The target is a quercetin dioxygenase-like cupin family protein from Mycobacteriales, possibly just one domain of it: MRKRHQVLLALSAAIGLSLTPLTASATPSTGVHGEILGQVAFGGKDYVLRQITIDPGGSTGWHFHDGTLYAAVVAGTLSHYRSDCTVDGIYQTGNTLIEPSGSGNIHIGNNSQTTPMVLMVVYVNPTGSPLSEDAAPPNCQLPG

The starting design is a 67-residue minibinder: MFTMRLVFPRDYDLDLVLDFLEWVVRYVFPGYDADVEIEVDEDGNVVFYIRFEPRPPGSPRRFRYRR

Backbone model:
């Protein structure tokens, strides 16, 4: 006798998994828009070129990356903070920055100016990794 | 050797894009030289075809582009 009875369980599992948000303690982004401009997989890594726009008053929220991120500010100004809430840098148009990988490098980028801020970013991720991972806010307060 | 295709909307500052790409090649692909061919598609988007070739040991870094 052959078994032909697993179809119903798969359908129930898919429905239950899609309804559970896990972001209650995370710091979501506000006013952030992304566009992938190109990508290539090479040597066990994903290289993704992405444009990120942060609206005036917008924020990436607290997050980290599974690989190293290379970025340039191509318009506006980025206020960038470390996980201890100290200033990493105030990056203006023409400036570059490197974000190290790992959950020990939680950071946040804010646009406190009145014009849009635009980044060009290259993600250098292990193959199949998400571009970013949301994190809970650290136990500190940003300056200003 | 490998290649990458990038597409930018027509209103991008091409000089800033090229400066960023040269910086990326320097820090992300240090063992490679890059050649960029730039085209405009029928929708007016700017398309970059980037060819990466292994850089011979001891040779100067090379980043070139043409329209």
């Amino acid at each position: 006798m052959r078994k032909r009875h697993q179809v119903l369980l798969a359908l129930s599992a898919a429905i239950g998994l899609s309804l559970t948000p896990l972001t209650a303690s995370a710091t979501p982004s506000t006013g952030v828009h992304g566009e992938i401009l190109g990508q290539v997989a090479f040597g066990g890594k994903d290289y993704v070129l992405r444009q990120i726009t942060i609206d005036p008053g917008g924020s990436t929220g607290w997050h980290f990356h599974d690989g190293t991120l290379y970025a340039a500010v191509v318009a506006g100004t980025l206020s960038h903070y470390r996980s201890d809430c100290t200033v990493d840098g105030i990056y203006q148009t023409g400036n570059t920055l490197i974000e190290p990988s790992g959950s020990g490098n939680i950071h946040i980028g804010n646009n406190s100016q009145t014009t849009p801020m635009v980044l060009m970013v290259v993600y250098v991720n292990p193959t199949g990794s998400p571009l970013s991972e949301d994190a809970a806010p650290p136990n500190c307060q940003l300056p200003g | 050797m490998f290649t990458m295709r990038l597409v930018f909307p027509r209103d991008y500052d091409l000089d800033l894009v090229l400066d960023f790409l040269e910086w990326v090649v320097r820090y992300v692909f240090p063992g490679y030289d890059a050649d960029v061919e730039i085209e405009v598609d029928e929708d007016g988007n700017v398309v970059f075809y980037i060819r990466f070739e292994p850089r011979p040991p001891g040779s100067p870094r090379r980043f070139r582009y043409r329209r």

The site is a largely hydrophobic stretch of the target's strands. The binder's first strand runs alongside target residues Leu37 to Phe42, while its first helix lies across target Tyr47, Leu49, Tyr70 to Ala72, Thr96, Ile98 and Met120 to Val124. All the structures and binding effects we discuss come from computation, not measurement. Each variant is made from the running best and compared with it.

Should the binder carry Phe2His, its affinity for the target is predicted to fall. Binder Phe2, on the first strand, rests against target Phe42. With histidine there, the complex cannot be modelled confidently, so we can only suspect that a more polar ring suits this greasy spot less well. Phe2 stays.

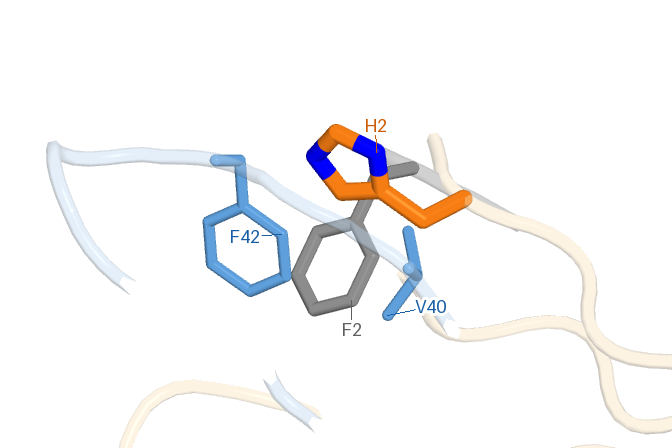
Phe2His near target Val40 and Phe42, with the old side chain in gray, the new one in orange and target residues in blue. Throughout, dashed lines are the polar contacts of just the one model drawn; the description keeps to bonds found in a majority of the models.

Carrying Thr3Glu, the binder is expected to bind much as the running best does. Threonine and glutamate both only graze target Val40, so the added charge apparently has little to act on. We keep threonine.

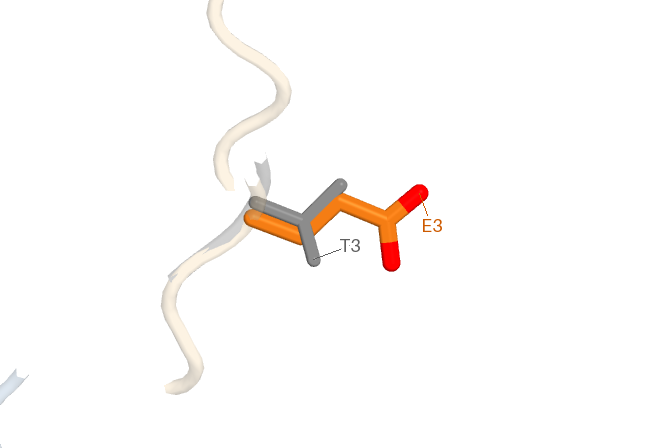
Thr3Glu, with no target residue near enough to draw.

If Leu6Val is engineered into this binder, the target is predicted to find it a tighter partner. On the first strand, leucine packs against target Gly38 and Leu49, whereas valine meets Leu37 and Leu49. The helix contacts shift too: binder Val28 gains target Val122, Val17 loses Met120, and Phe20 loses Ala71 and Val121. Perhaps the shorter side chain lets the binder settle more comfortably. This becomes the running best.

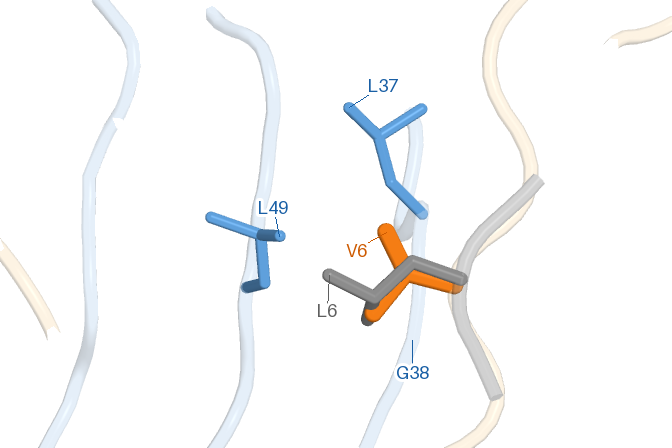
Leu6Val beside target Leu37, Gly38 and Leu49.

In the Arg5Glu variant, predicted recognition of the target is intact. Either side chain merely brushes target Leu37, Gly38 and Gln39. Since even reversing the charge makes little difference, this strand position seems to contribute little through its side chain. Arg5 remains.

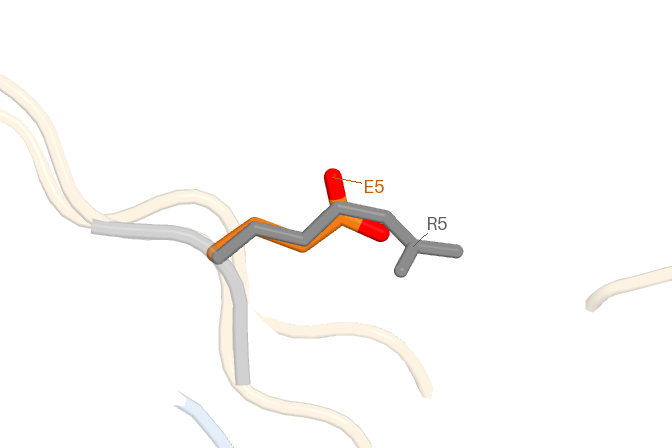
Arg5Glu, with no target residue close enough to be shown.

Where Phe20Tyr is made, this binder's computed affinity climbs. Phenylalanine, in the helix, packs on target Leu49, Ala72 and Met120. Tyrosine packs on Tyr70, Ala71, Ala72 and Met120, and adds hydrogen bonds to the backbone of Tyr70, Met120 and Val122. Burying a hydroxyl is costly unless it finds partners, and the target's backbone offers them here, which plausibly explains the gain. We carry Tyr20 forward.

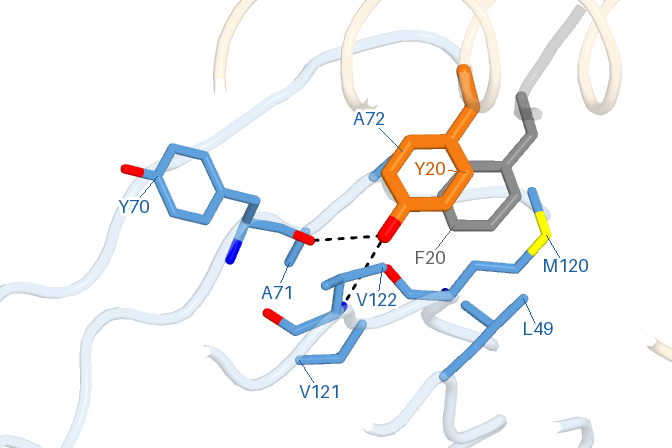
Phe20Tyr among target Leu49, Tyr70 to Ala72 and Met120 to Val122.

Relative to the running best, Met4Gln is predicted to bind far worse. Methionine lies along target Gly38, Gln39 and Val40, and glutamine hardly reaches them. Further along the strand, binder Val6 loses its packing on target Leu37, and binder Val7 loses its backbone hydrogen bond to that same residue. A polar amide here seems to loosen the pairing of the strands, and we keep methionine.

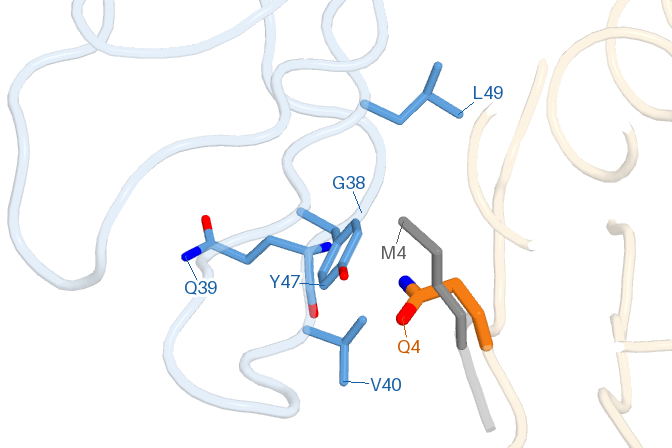
Met4Gln with target Gly38, Gln39, Val40, Tyr47 and Leu49.

Should the binder carry Trp23Met, its modelled affinity will fall. The tryptophan reaches from the helix across target Tyr70, Thr96 and Ile98. Methionine keeps the first two but trades Ile98 for Ala71, and binder Tyr20 now bonds to the backbone of target Val121 in place of Tyr70. A flexible chain is probably an incomplete stand-in for a broad, flat ring. Trp23 is retained.

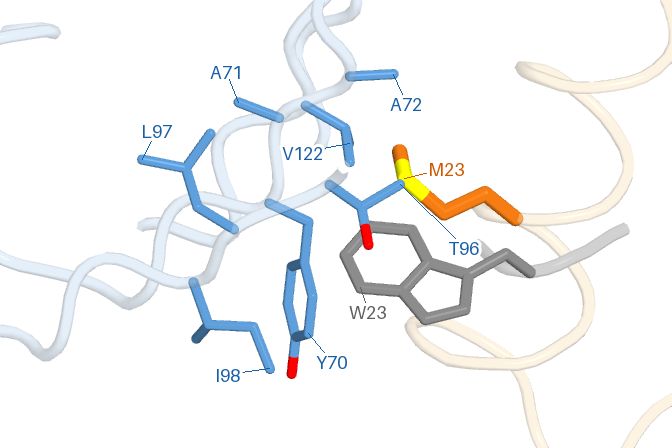
Trp23Met with target Tyr70 to Ala72, Thr96 to Ile98 and Val122.

Carrying Trp23Gln, the binder is predicted to be far weaker than the running best. Glutamine gives up target Tyr70 and Ile98 and only skims Thr96. Other helix contacts go as well, including binder Leu16 on target Val74 and binder Tyr20 on target Ala71. A smaller, polar side chain appears unable to hold the helix against this patch, so we drop the substitution.

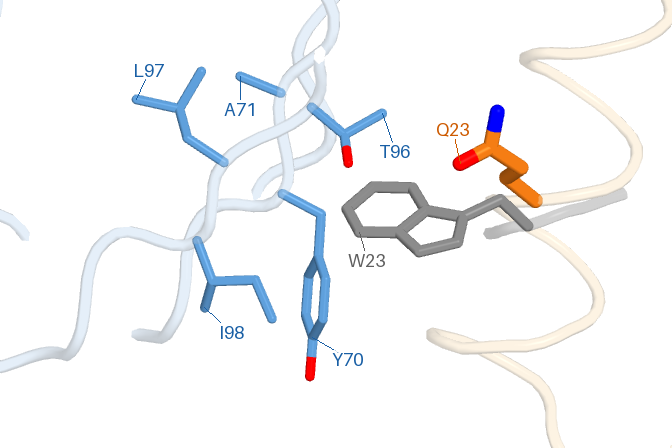
Trp23Gln facing target Tyr70, Ala71, Thr96, Leu97 and Ile98.

If Phe2Val is engineered into this binder, the target is expected to find it a looser partner. Valine still touches target Val40 and Phe42, as phenylalanine does in the running best, but binder Met4 loses target Gly38 and Gln39. Taken with histidine, this suggests that the position needs both size and hydrophobicity. We stay with Phe2.

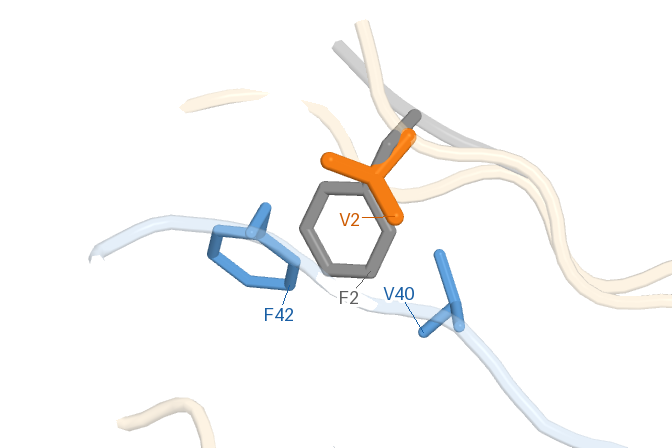
Phe2Val next to target Val40 and Phe42.

In the Tyr27Asn variant, predicted recognition of the target is better. Both residues pack from the helix against target Tyr70, and no other contact changes, so the contacts do not explain the gain. A large ring is apparently unnecessary here. Asn27 joins the running best.

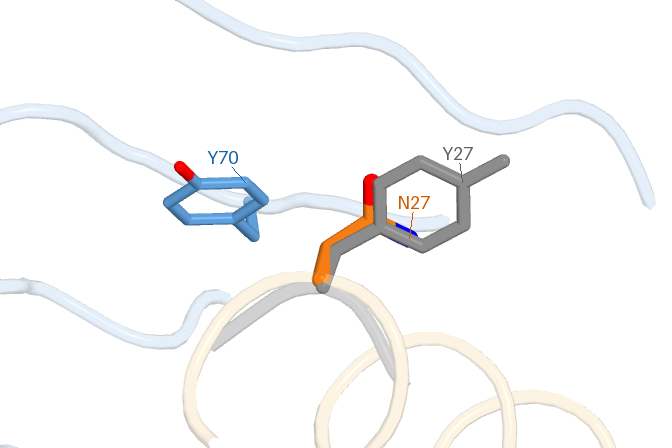
Tyr27Asn beside target Tyr70.

Where Val24Ile is made, this binder's predicted affinity slips. Valine sits on target Val122. Isoleucine keeps that contact and also reaches target Tyr70, but binder Tyr20, one helical turn away, stops packing on Tyr70. The extra carbon may crowd a neighbour that is already well placed. We keep Val24.

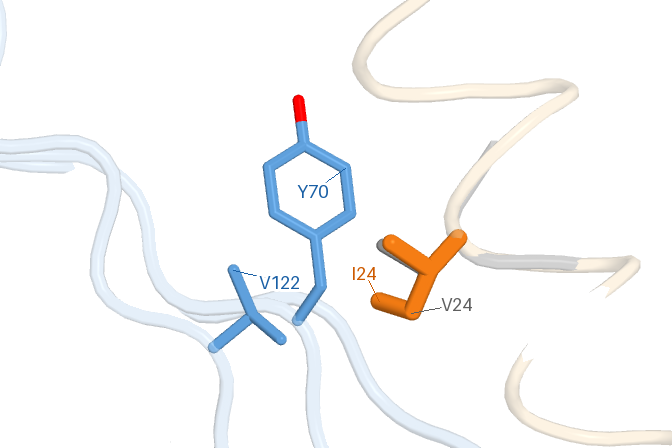
Val24Ile with target Tyr70 and Val122.

Relative to the running best, Met4Phe is predicted to bind about the same. The ring keeps methionine's contacts with target Gly38, Gln39 and Val40 and adds Tyr47, while binder Val6 loses target Leu37. The gain and the loss may simply cancel, and Met4 stays.

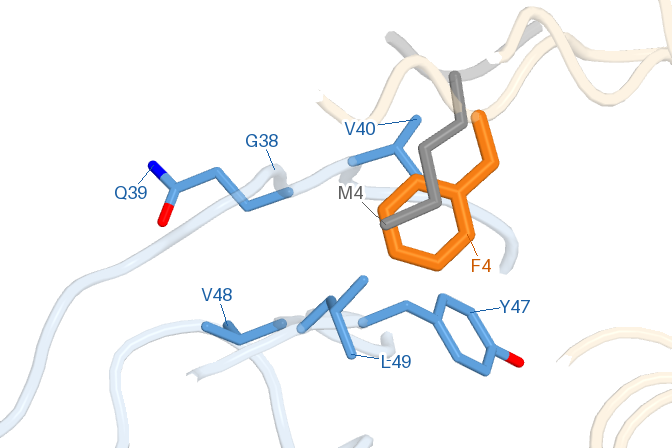
Met4Phe with target Gly38 to Val40 and Tyr47 to Leu49.

Should the binder carry Val6Gly, its computed affinity will hold steady. Glycine gives up valine's packing on target Leu37 and Leu49, and only grazes Leu37 and Gly38. Binder Met4 and Phe8 also shed contacts, but binder Phe48 now reaches target Leu49, perhaps compensating. The earlier gain at this position may therefore owe more to removing leucine's bulk than to valine's own contacts. We retain Val6.

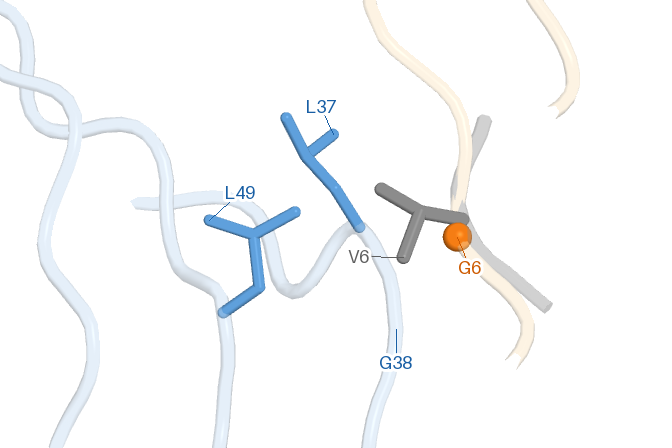
Val6Gly near target Leu37, Gly38 and Leu49.

Carrying Tyr12Ile, the binder is predicted to be stronger than the running best. Tyr12, in the loop before the helix, hydrogen-bonds to target Gln51 and packs on Gln51, Val74, Val118 and Met120. Isoleucine makes no lasting contact with the target at all. The contacts cannot account for this result, though they do show that a hydrogen bond in a model need not be a net benefit. Ile12 is carried forward.

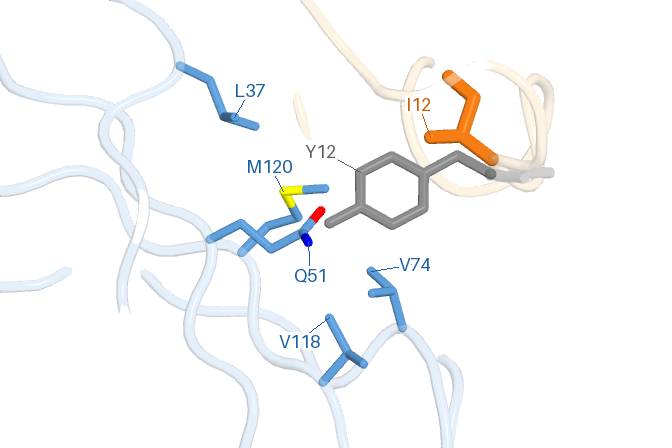
Tyr12Ile with target Leu37, Gln51, Val74, Val118 and Met120.

If Trp23Leu is engineered into this binder, the target is predicted to find it a far looser partner. Of tryptophan's three partners, leucine keeps only target Thr96. Binder Tyr20 also loses its packing on target Tyr70, and binder Phe8 loses target Leu49. Hydrophobicity alone seems insufficient here. Reach probably matters too, since methionine, which still meets Tyr70, costs less than leucine or glutamine. Tryptophan stays.

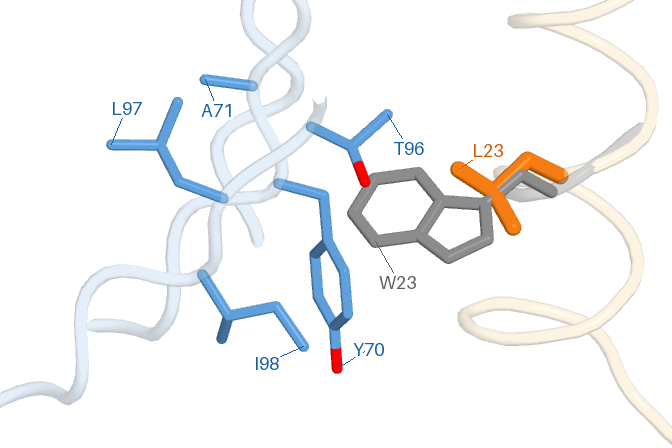
Trp23Leu opposite target Tyr70, Ala71, Thr96, Leu97 and Ile98.

In the Phe8Val variant, modelled recognition of the target is poorer. Phe8, on the first strand, packs among target Leu37, Leu49 and Met120, whereas valine only brushes Leu37 and Met120. Binder Ile12, Val17 and Tyr20 pick up contacts nearby, but these apparently cannot replace a ring that fills the space. We keep Phe8.

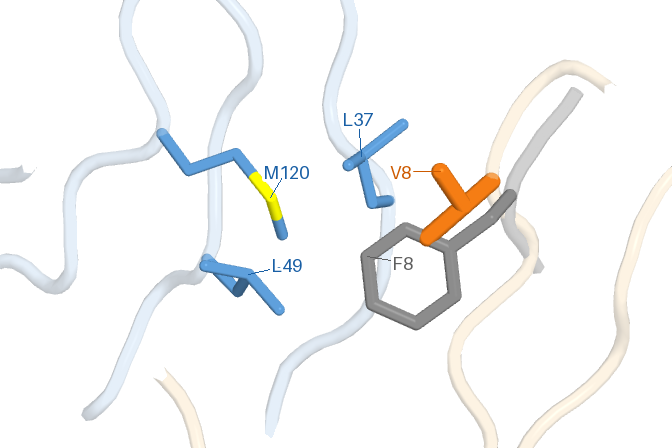
Phe8Val among target Leu37, Leu49 and Met120.

Where Met4Phe is made again, now with Ile12 in place, this binder's predicted affinity drops sharply. The ring keeps target Gly38, Gln39 and Val40 and adds both Tyr47 and Leu49, so lost contacts are not the explanation. The same substitution was neutral alongside Tyr12, which suggests that tolerance for the ring depends on the rest of the binder. Met4 remains.

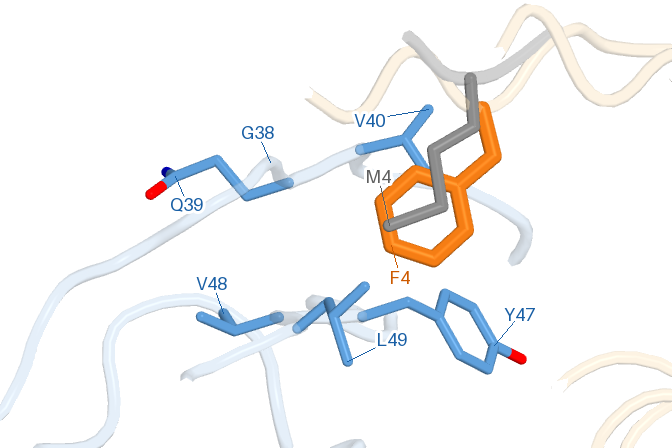
Met4Phe alongside target Gly38 to Val40 and Tyr47 to Leu49.

The best design overall carries Leu6Val/Tyr12Ile/Phe20Tyr/Tyr27Asn. Its interface is modelled with confidence, and it is predicted to bind far better than the starting design.

Its sequence is: MFTMRVVFPRDIDLDLVLDYLEWVVRNVFPGYDADVEIEVDEDGNVVFYIRFEPRPPGSPRRFRYRR

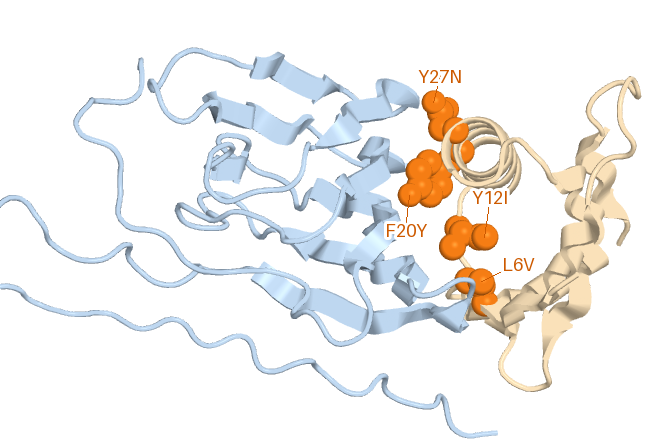
The final complex, with the target in pale blue, the binder in pale orange and side chains that differ from the start as orange spheres.

So what does this target want? Along its Leu37 to Phe42 strand, the predictions favor a partner strand with a backbone hydrogen bond from binder Val7 and well-sized hydrophobic side chains: phenylalanine at binder position 2, methionine at 4, something smaller than leucine at 6, and phenylalanine at 8. From the helix, they favor tyrosine at 20 to bond with the target's backbone, tryptophan at 23 to span target Tyr70, Thr96 and Ile98, and a compact valine at 24. Binder Val28, Phe29 and Tyr32 complete the contact around target Tyr47 and Phe42, though they are untested.

The predictions also prefer isoleucine at binder position 12 and asparagine at 27 to tyrosine, for reasons the contacts leave open, and they tolerate glutamate at 3 or 5. They argue against polar replacements at 2, 4 and 23, smaller side chains at 2, 8 and 23, and added bulk at 24 or, with Ile12 present, at 4. On this surface, they favor a side chain that fits over one that simply touches more.